The target is the ribosomal processing cysteine protease Prp from Eubacteriales.

Target sequence: MINVSIYKNAENLITGFTLDGHANYSEAGSDIVCAAVSALVINTINSIENFTSDRFELKQDEKKGFLEFHVISGISNNTNLLLSSMALGLYGVVEEYKGKYIKITEIQSQ

Starting minibinder: SEELEEIAKIQFKAMIKAAEKYKATVEEIDNLGEAYISNLELMRKNGLSDEEYEGLLEELKKIVAKLRKKAEKS

All structures and outcomes here are computational predictions, and none has been tested experimentally.

## Ile7Leu and Ser38Asn

In the binder's first helix, Ile7 rested against the target's Ala36 and Tyr97. In its second helix, Ser38 only grazed the target's Asn43. The mutant carrying Ile7Leu and Ser38Asn was predicted to bind better and became the parent sequence.

Leu7 kept the old contacts and also reached the target's Ile32 and Val93, while Asn38 stayed peripheral. Elsewhere, binder Gln11 gained a hydrogen bond to the backbone of target Ala36. Leucine branches farther from the backbone than isoleucine and may fill this hydrophobic patch better, although it was not tested alone.

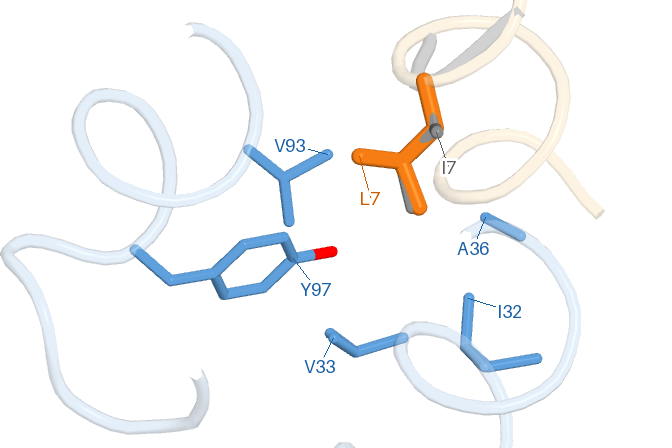
Ile7Leu beside target Ile32, Ala36, Val93 and Tyr97, with the old side chain gray, the new one orange and target residues blue. These views use one predicted model apiece and draw its polar contacts as dashes; the description keeps to bonds found in a majority of the models.

## Leu4Ile and Leu32Pro

Leu4Ile changed a first-helix contact with the target's Ile32, and Leu32Pro replaced a second-helix leucine lying against the target's Leu81 and Leu82. The calculation strongly disfavored the pair and found no reliable binding pose. Proline is the likelier culprit, since it breaks a helix's backbone hydrogen bonding and offers less hydrophobic surface than leucine.

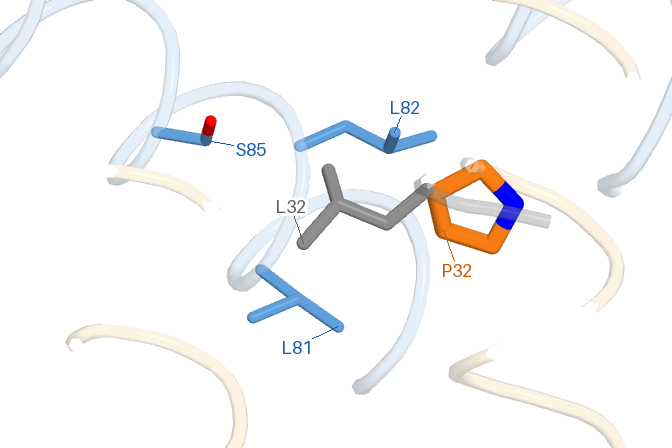
Leu32Pro near target Leu81, Leu82 and Ser85.

## Ala18Arg and Leu32Gly

Next came Ala18Arg, where the first helix met the target's Ser85, and Leu32Gly, at the contact with target Leu81 and Leu82. Predicted binding was far weaker, and the binder could not be placed with confidence. Arginine may be too large for a spot that held a methyl group, while glycine removes the hydrophobic contact and loosens a helix.

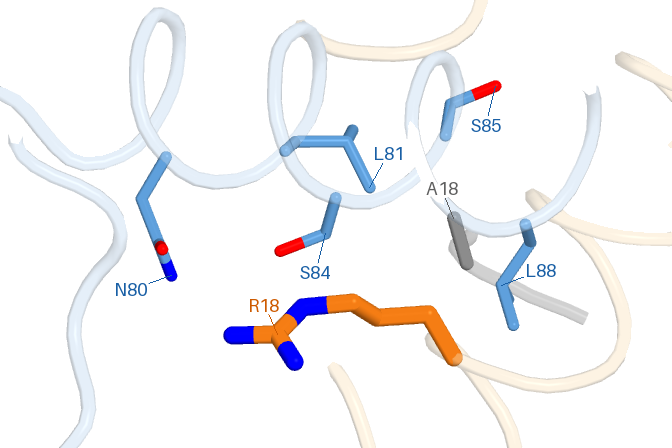
Ala18Arg among target Asn80, Leu81, Ser84, Ser85 and Leu88.

## Ser1His and Glu28Ala

Ser1His altered the binder's N-terminus, which brushed the target's Ile32. Glu28Ala shortened a second-helix residue at the fringe of target Asn77, Asn78 and Leu81. This mutant was predicted to bind much worse, with no dependable pose. Such light contacts do not explain the loss.

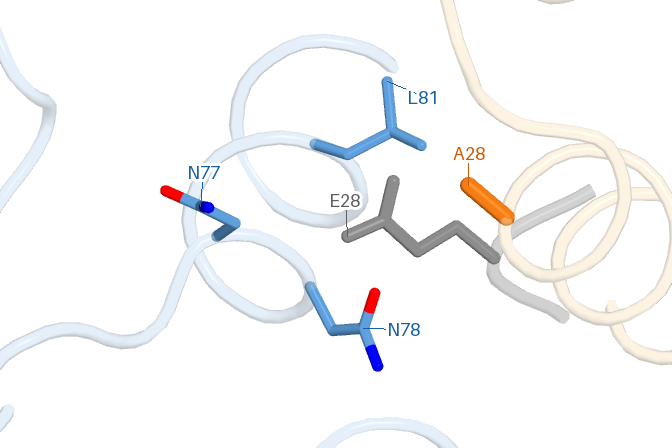
Glu28Ala near target Asn77, Asn78 and Leu81.

## Leu4His, Glu28Pro, Asn31Gly and Tyr36Phe

This mutant combined Leu4His and Glu28Pro with two more second-helix mutations, Asn31Gly and Tyr36Phe. Asn31 had touched the target's Phe51 and hydrogen-bonded to its Asn78, while Tyr36 had touched the target's Leu40 and hydrogen-bonded to its Ser85.

It was heavily disfavored by the calculation, and no clear complex emerged. Neither glycine nor phenylalanine can make those side-chain hydrogen bonds, and placing proline and glycine close together may also have destabilized the helix.

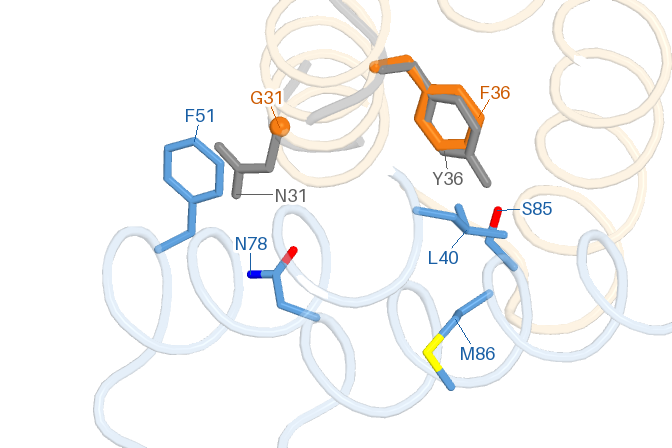
Tyr36Phe and Asn31Gly laid onto the parent's pose, with target Leu40, Phe51, Asn78, Ser85 and Met86.

## Glu6Lys and Tyr22Asn

Glu6Lys reversed a first-helix charge that sat close to the target's similarly negative Glu96. Farther along that helix, Tyr22Asn replaced a ring that touched target Asn80 and Ser84 and hydrogen-bonded to the serine. The mutant was predicted to bind far more tightly and became the new parent sequence.

Lys6 formed a salt bridge with target Glu96, Asn22 hydrogen-bonded to target Asn80, and binder Glu3 gained a hydrogen bond to target Tyr97. Removing the charge repulsion is a plausible source of the gain, though the smaller polar residue at 22 may share the credit.

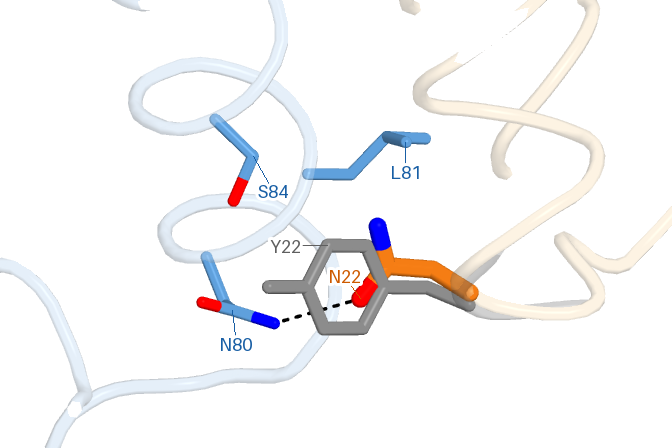
Tyr22Asn beside target Asn80, Leu81 and Ser84.

## Leu7Gln, Asn22Lys, Glu28His and Glu34Leu

Leu7 now lay among the target's Ile32, Val33, Ala36, Val93 and Tyr97. Leu7Gln was combined with Asn22Lys at the bond to target Asn80, Glu28His at the fringe, and Glu34Leu, where the second helix touched target Phe51. Predicted binding was much weaker, and the pose was uncertain. Burying a polar amide in that hydrophobic patch is probably costly, but the other mutations could have contributed.

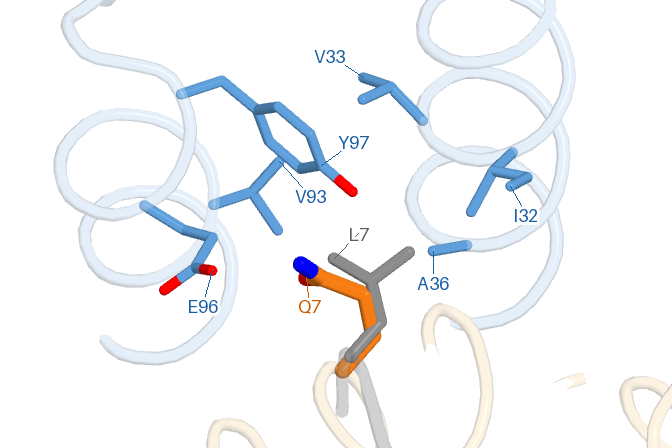
Leu7Gln amid target Ile32, Val33, Ala36, Val93 and Tyr97.

## Ile10Thr, Glu28Gln, Asn38Asp and Leu42Met

Ile10, in the first helix, covered the target's Gly92 and Glu96, and Leu42, in the second, touched the target's Ala39. Ile10Thr and Leu42Met were joined by the peripheral Glu28Gln and Asn38Asp. The calculation strongly disfavored the result and settled on no pose. A target glycine leaves room for a large hydrophobic partner, and the smaller, more polar threonine may fill it poorly.

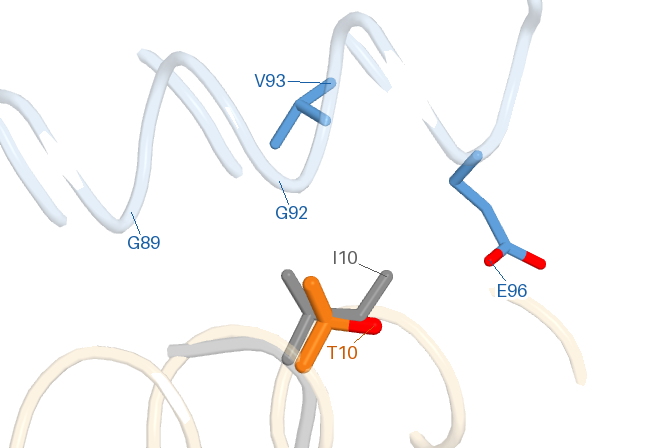
Ile10Thr near target Gly89, Gly92, Val93 and Glu96.

## Ile10Ala and Ala14Met

Ile10Ala shrank the residue over target Gly92 and Glu96, while Ala14Met enlarged the one a turn away, against target Leu88. The mutant was predicted to bind far worse and lacked a credible pose. The swap may have left a hollow at 10 while crowding the helices at 14.

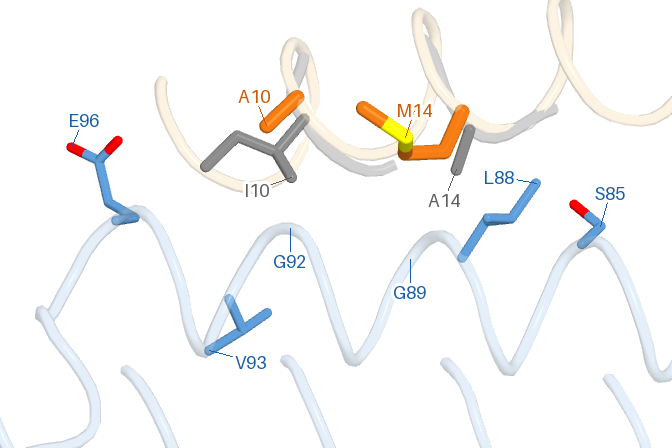
Ala14Met and Ile10Ala facing target Ser85, Leu88, Gly89, Gly92, Val93 and Glu96.

## Glu3Tyr, Glu28His, Glu34Ile and Met43Ser

Glu3, early in the first helix, touched target Ile32 and hydrogen-bonded to target Tyr97. Met43, in the second, leaned on target Ala36. Glu3Tyr and Met43Ser were made along with Glu28His and Glu34Ile, the latter beside target Phe51. Predicted binding fell sharply, leaving no trustworthy pose. The contacts single out no cause, though the mutant had lost three acidic residues and a hydrophobic one at once.

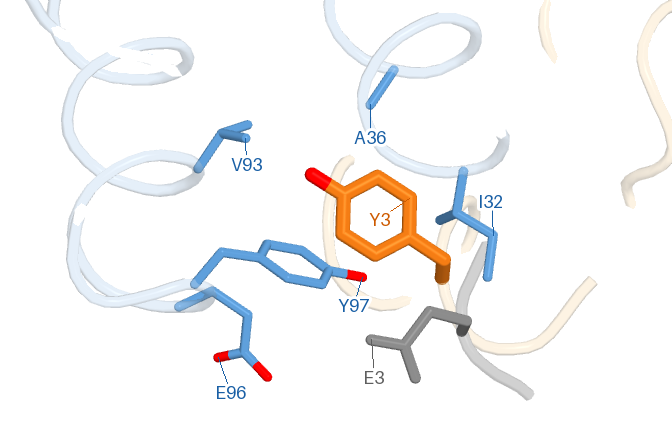
Glu3Tyr near target Ile32, Glu96 and Tyr97.

## Lys6His and Asn31Gly

Lys6His changed the salt-bridge partner of target Glu96, and Asn31Gly removed the side chain that met target Phe51 and Asn78. This mutant was predicted to bind much more weakly, although it still had a defined pose.

His6 touched and hydrogen-bonded to target Glu96 without forming a salt bridge. Gly31 lost the bond to target Asn78 and scarcely reached target Phe51. Both sites gave something up, and glycine's flexibility may have added to the cost.

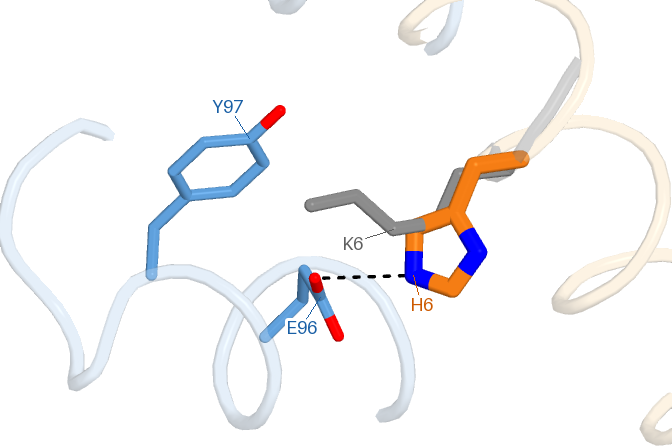
Lys6His beside target Glu96 and Tyr97.

## Glu3Ser, Lys6Glu, Asn22Phe and Asn31Gln

Glu3Ser, Lys6Glu, Asn22Phe and Asn31Gln changed the binder's polar links to target Tyr97, Glu96, Asn80 and Asn78, respectively. The combination was strongly disfavored by the calculation.

Gln31 preserved the asparagine's contacts, but Ser3 lost target Tyr97, and Glu6 again put a negative charge near target Glu96. Phe22 traded its hydrogen bond for contact with target Leu81 and Ser84, while binder Ala18, Ala24 and Asn46 lost contacts. Like charge at 6 and a ring at 22 echoed the earlier parent, suggesting that one or both were liabilities.

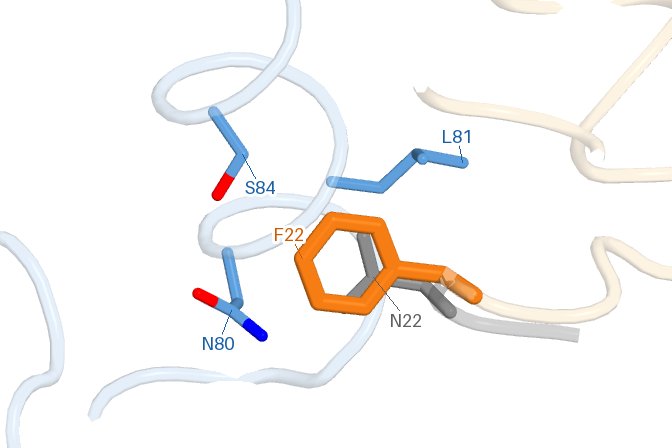
Asn22Phe beside target Asn80, Leu81 and Ser84.

## Gln11Ala, Ala14Gly, Asn39Leu and Met43Phe

Gln11Ala and Ala14Gly trimmed first-helix residues touching target Leu40 and Leu88, respectively. In the second helix, Asn39Leu replaced a residue that touched target Ala39 and Asn43 and hydrogen-bonded to the backbone of target Leu40, and Met43Phe changed the contact with target Ala36. Predicted binding was stronger, and this mutant became the parent sequence.

Ala11 and Gly14 made only light contact. Leu39 lay against target Ala39, Leu40 and Asn43, and Phe43 spanned target Ala36 and Ala39. The backbones of binder Met15 and Ala35 gained hydrogen bonds to target Ser85 and Asn43, respectively, and binder Ile10 reached target Val93. Smaller side chains may have let the helices settle closer while leucine covered hydrophobic surface, but no single mutation can be credited.

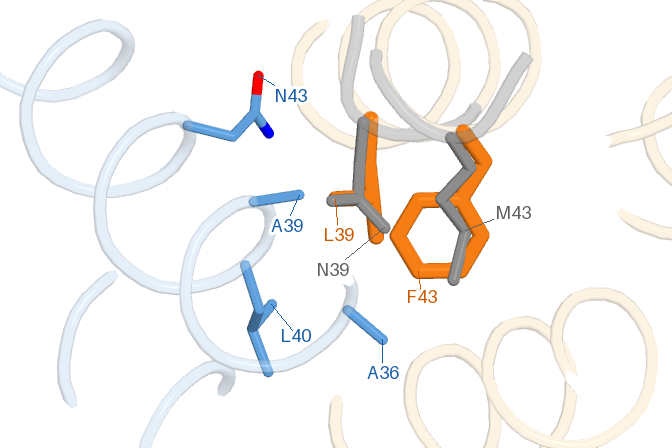
Asn39Leu and Met43Phe against target Ala36, Ala39, Leu40 and Asn43.

## Ala19Thr and Glu34Met

Ala19Thr altered a first-helix residue just within reach of target Leu81, and Glu34Met changed the contact with target Phe51. Predicted binding was about the same, so the parent sequence stayed. Both new residues kept the old contacts, suggesting that the ring of target Phe51 can rest against an unbranched side chain whether or not it is charged.

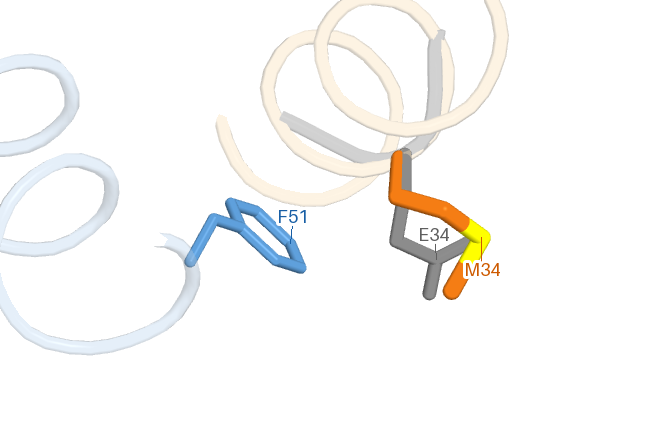
Glu34Met beside target Phe51.

## Glu20Ile, Glu34Gln, Leu42Ile and Glu52Gln

Glu20Ile and Glu52Gln, in the first and third helices, changed residues with no lasting target contact. They came with Glu34Gln beside target Phe51 and Leu42Ile beside target Ala39 and Asn43. The calculation had no real preference, and the parent was kept. Gln34 still met target Phe51, while Ile42 retained only target Asn43, so the leucine's contact with target Ala39 appeared dispensable.

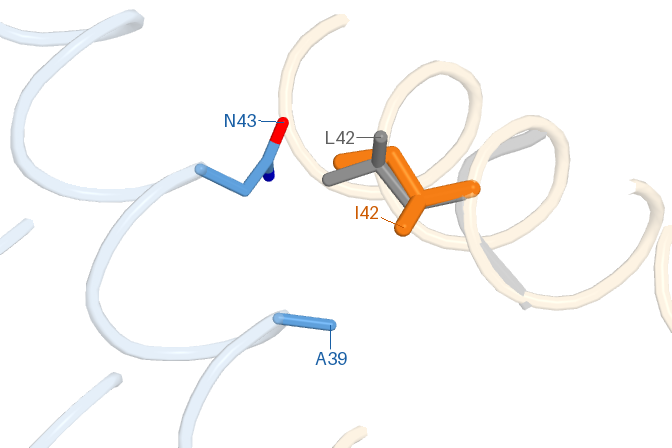
Leu42Ile near target Ala39 and Asn43.

## Leu4Tyr and Lys6Met

Leu4Tyr enlarged the residue against target Ile32, and Lys6Met removed the charge paired with target Glu96. The mutant was predicted to bind about as well as the parent, which was retained.

Tyr4 reached target Ala36 as well as Ile32, and Met6 lay against target Glu96 and Tyr97. The salt bridge was therefore not essential here. Avoiding repulsion may matter more, or the added contacts may have compensated.

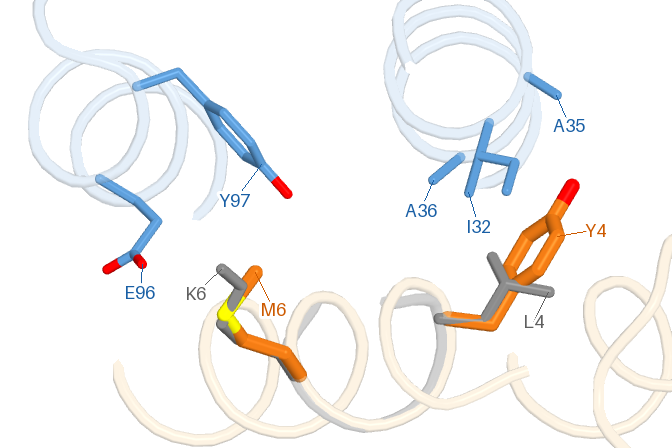
Leu4Tyr and Lys6Met with target Ile32, Ala36, Glu96 and Tyr97.

## Leu4Ser and Phe43Val

Leu4Ser and Phe43Val shrank the residues covering target Ile32 and target Ala36 and Ala39, respectively. Predicted binding hardly changed, and neither mutation was carried forward. Both new side chains made only glancing contact, while the backbone of binder Leu39 gained a hydrogen bond to target Asn43. Bulk at 4 and 43 seemed optional.

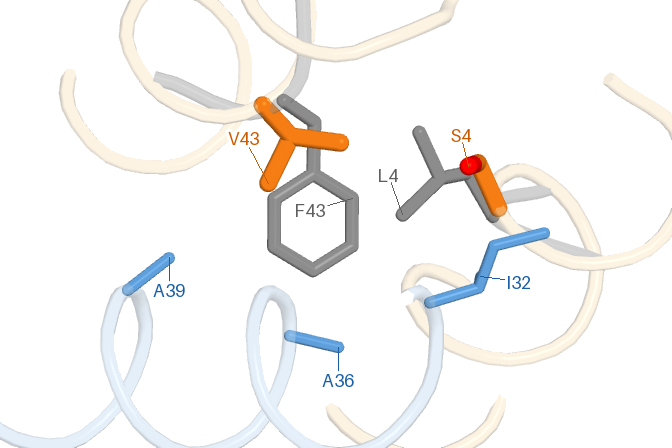
Phe43Val and Leu4Ser near target Ile32, Ala36 and Ala39.

## Glu3Val and Ala35Ser

Glu3Val replaced the hydrogen-bond partner of target Tyr97. Ala35Ser added a hydroxyl to a second-helix residue whose backbone bonded to target Asn43. The calculation rated the mutant level with the parent, which stayed in place.

Val3 touched only target Ile32, while Ser35 kept the backbone bond and added hydrogen bonds to target Asn43 and Ser47. Gains and losses may have canceled, or these bonds may be worth little.

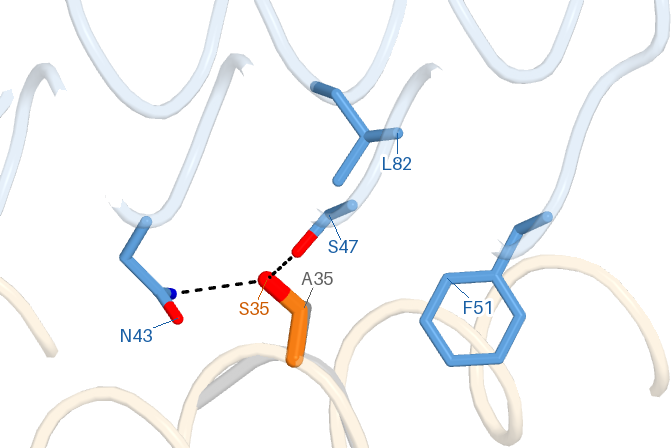
Ala35Ser near target Asn43, Ser47, Phe51 and Leu82.

## Leu7Ser, Glu28Leu, Leu39Ala and Leu42Trp

Leu7Ser and Leu39Ala shortened the leucines at the target's Val93 patch and beside its Leu40, respectively. They were combined with Glu28Leu at the fringe and Leu42Trp next to target Ala39 and Asn43. The mutant was predicted to bind far worse, with no convincing pose. Losing two well-packed leucines is a likely cause, and tryptophan may have added crowding.

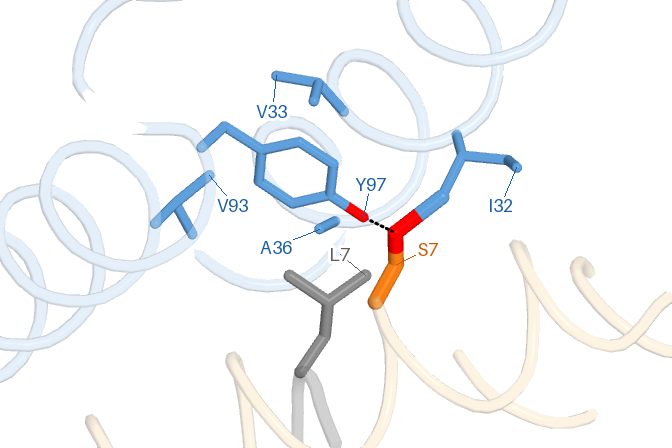
Leu7Ser amid target Ile32, Val33, Ala36, Val93 and Tyr97.

## What the predictions favor

The best design carried Glu6Lys, Ile7Leu, Gln11Ala, Ala14Gly, Tyr22Asn, Ser38Asn, Asn39Leu and Met43Phe. It was predicted to bind far better than the starting design, with a confidently modelled interface.

Final sequence: SEELEKLAKIAFKGMIKAAEKNKATVEEIDNLGEAYINLLELFRKNGLSDEEYEGLLEELKKIVAKLRKKAEKS

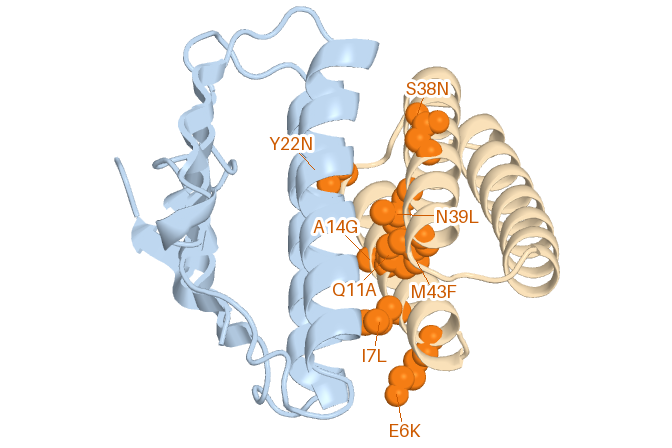
The final complex, with the target pale blue, the binder pale orange and side chains that differ from the start as orange spheres.

The predictions favor a hydrophobic core made by two binder helices: Leu7 in the patch around target Val93 and Tyr97, Ile10 over target Gly92, Leu32 against target Leu81, and Leu39 against target Leu40. Small residues at binder positions 11, 14 and 18 appear to suit the close approach to the target's helix from Ser84 to Gly89.

Around that core, they favor lysine or a neutral methionine at binder position 6, facing target Glu96. They also support keeping binder Asn22, Asn31 and Tyr36 for hydrogen bonds to target Asn80, Asn78 and Ser85, respectively. Binder positions 3, 4, 34, 35, 42 and 43 each accepted some substitution.

The changes to avoid appear to be a negative charge at 6, small or polar residues in place of the core's hydrophobic ones, bulk at 14 or 18, and proline or glycine early in the second helix. Binder Glu28 is also safer kept, since every mutant that changed it lost its pose, for reasons its contacts do not reveal. Because mutations were always tested in groups, these preferences remain inferences.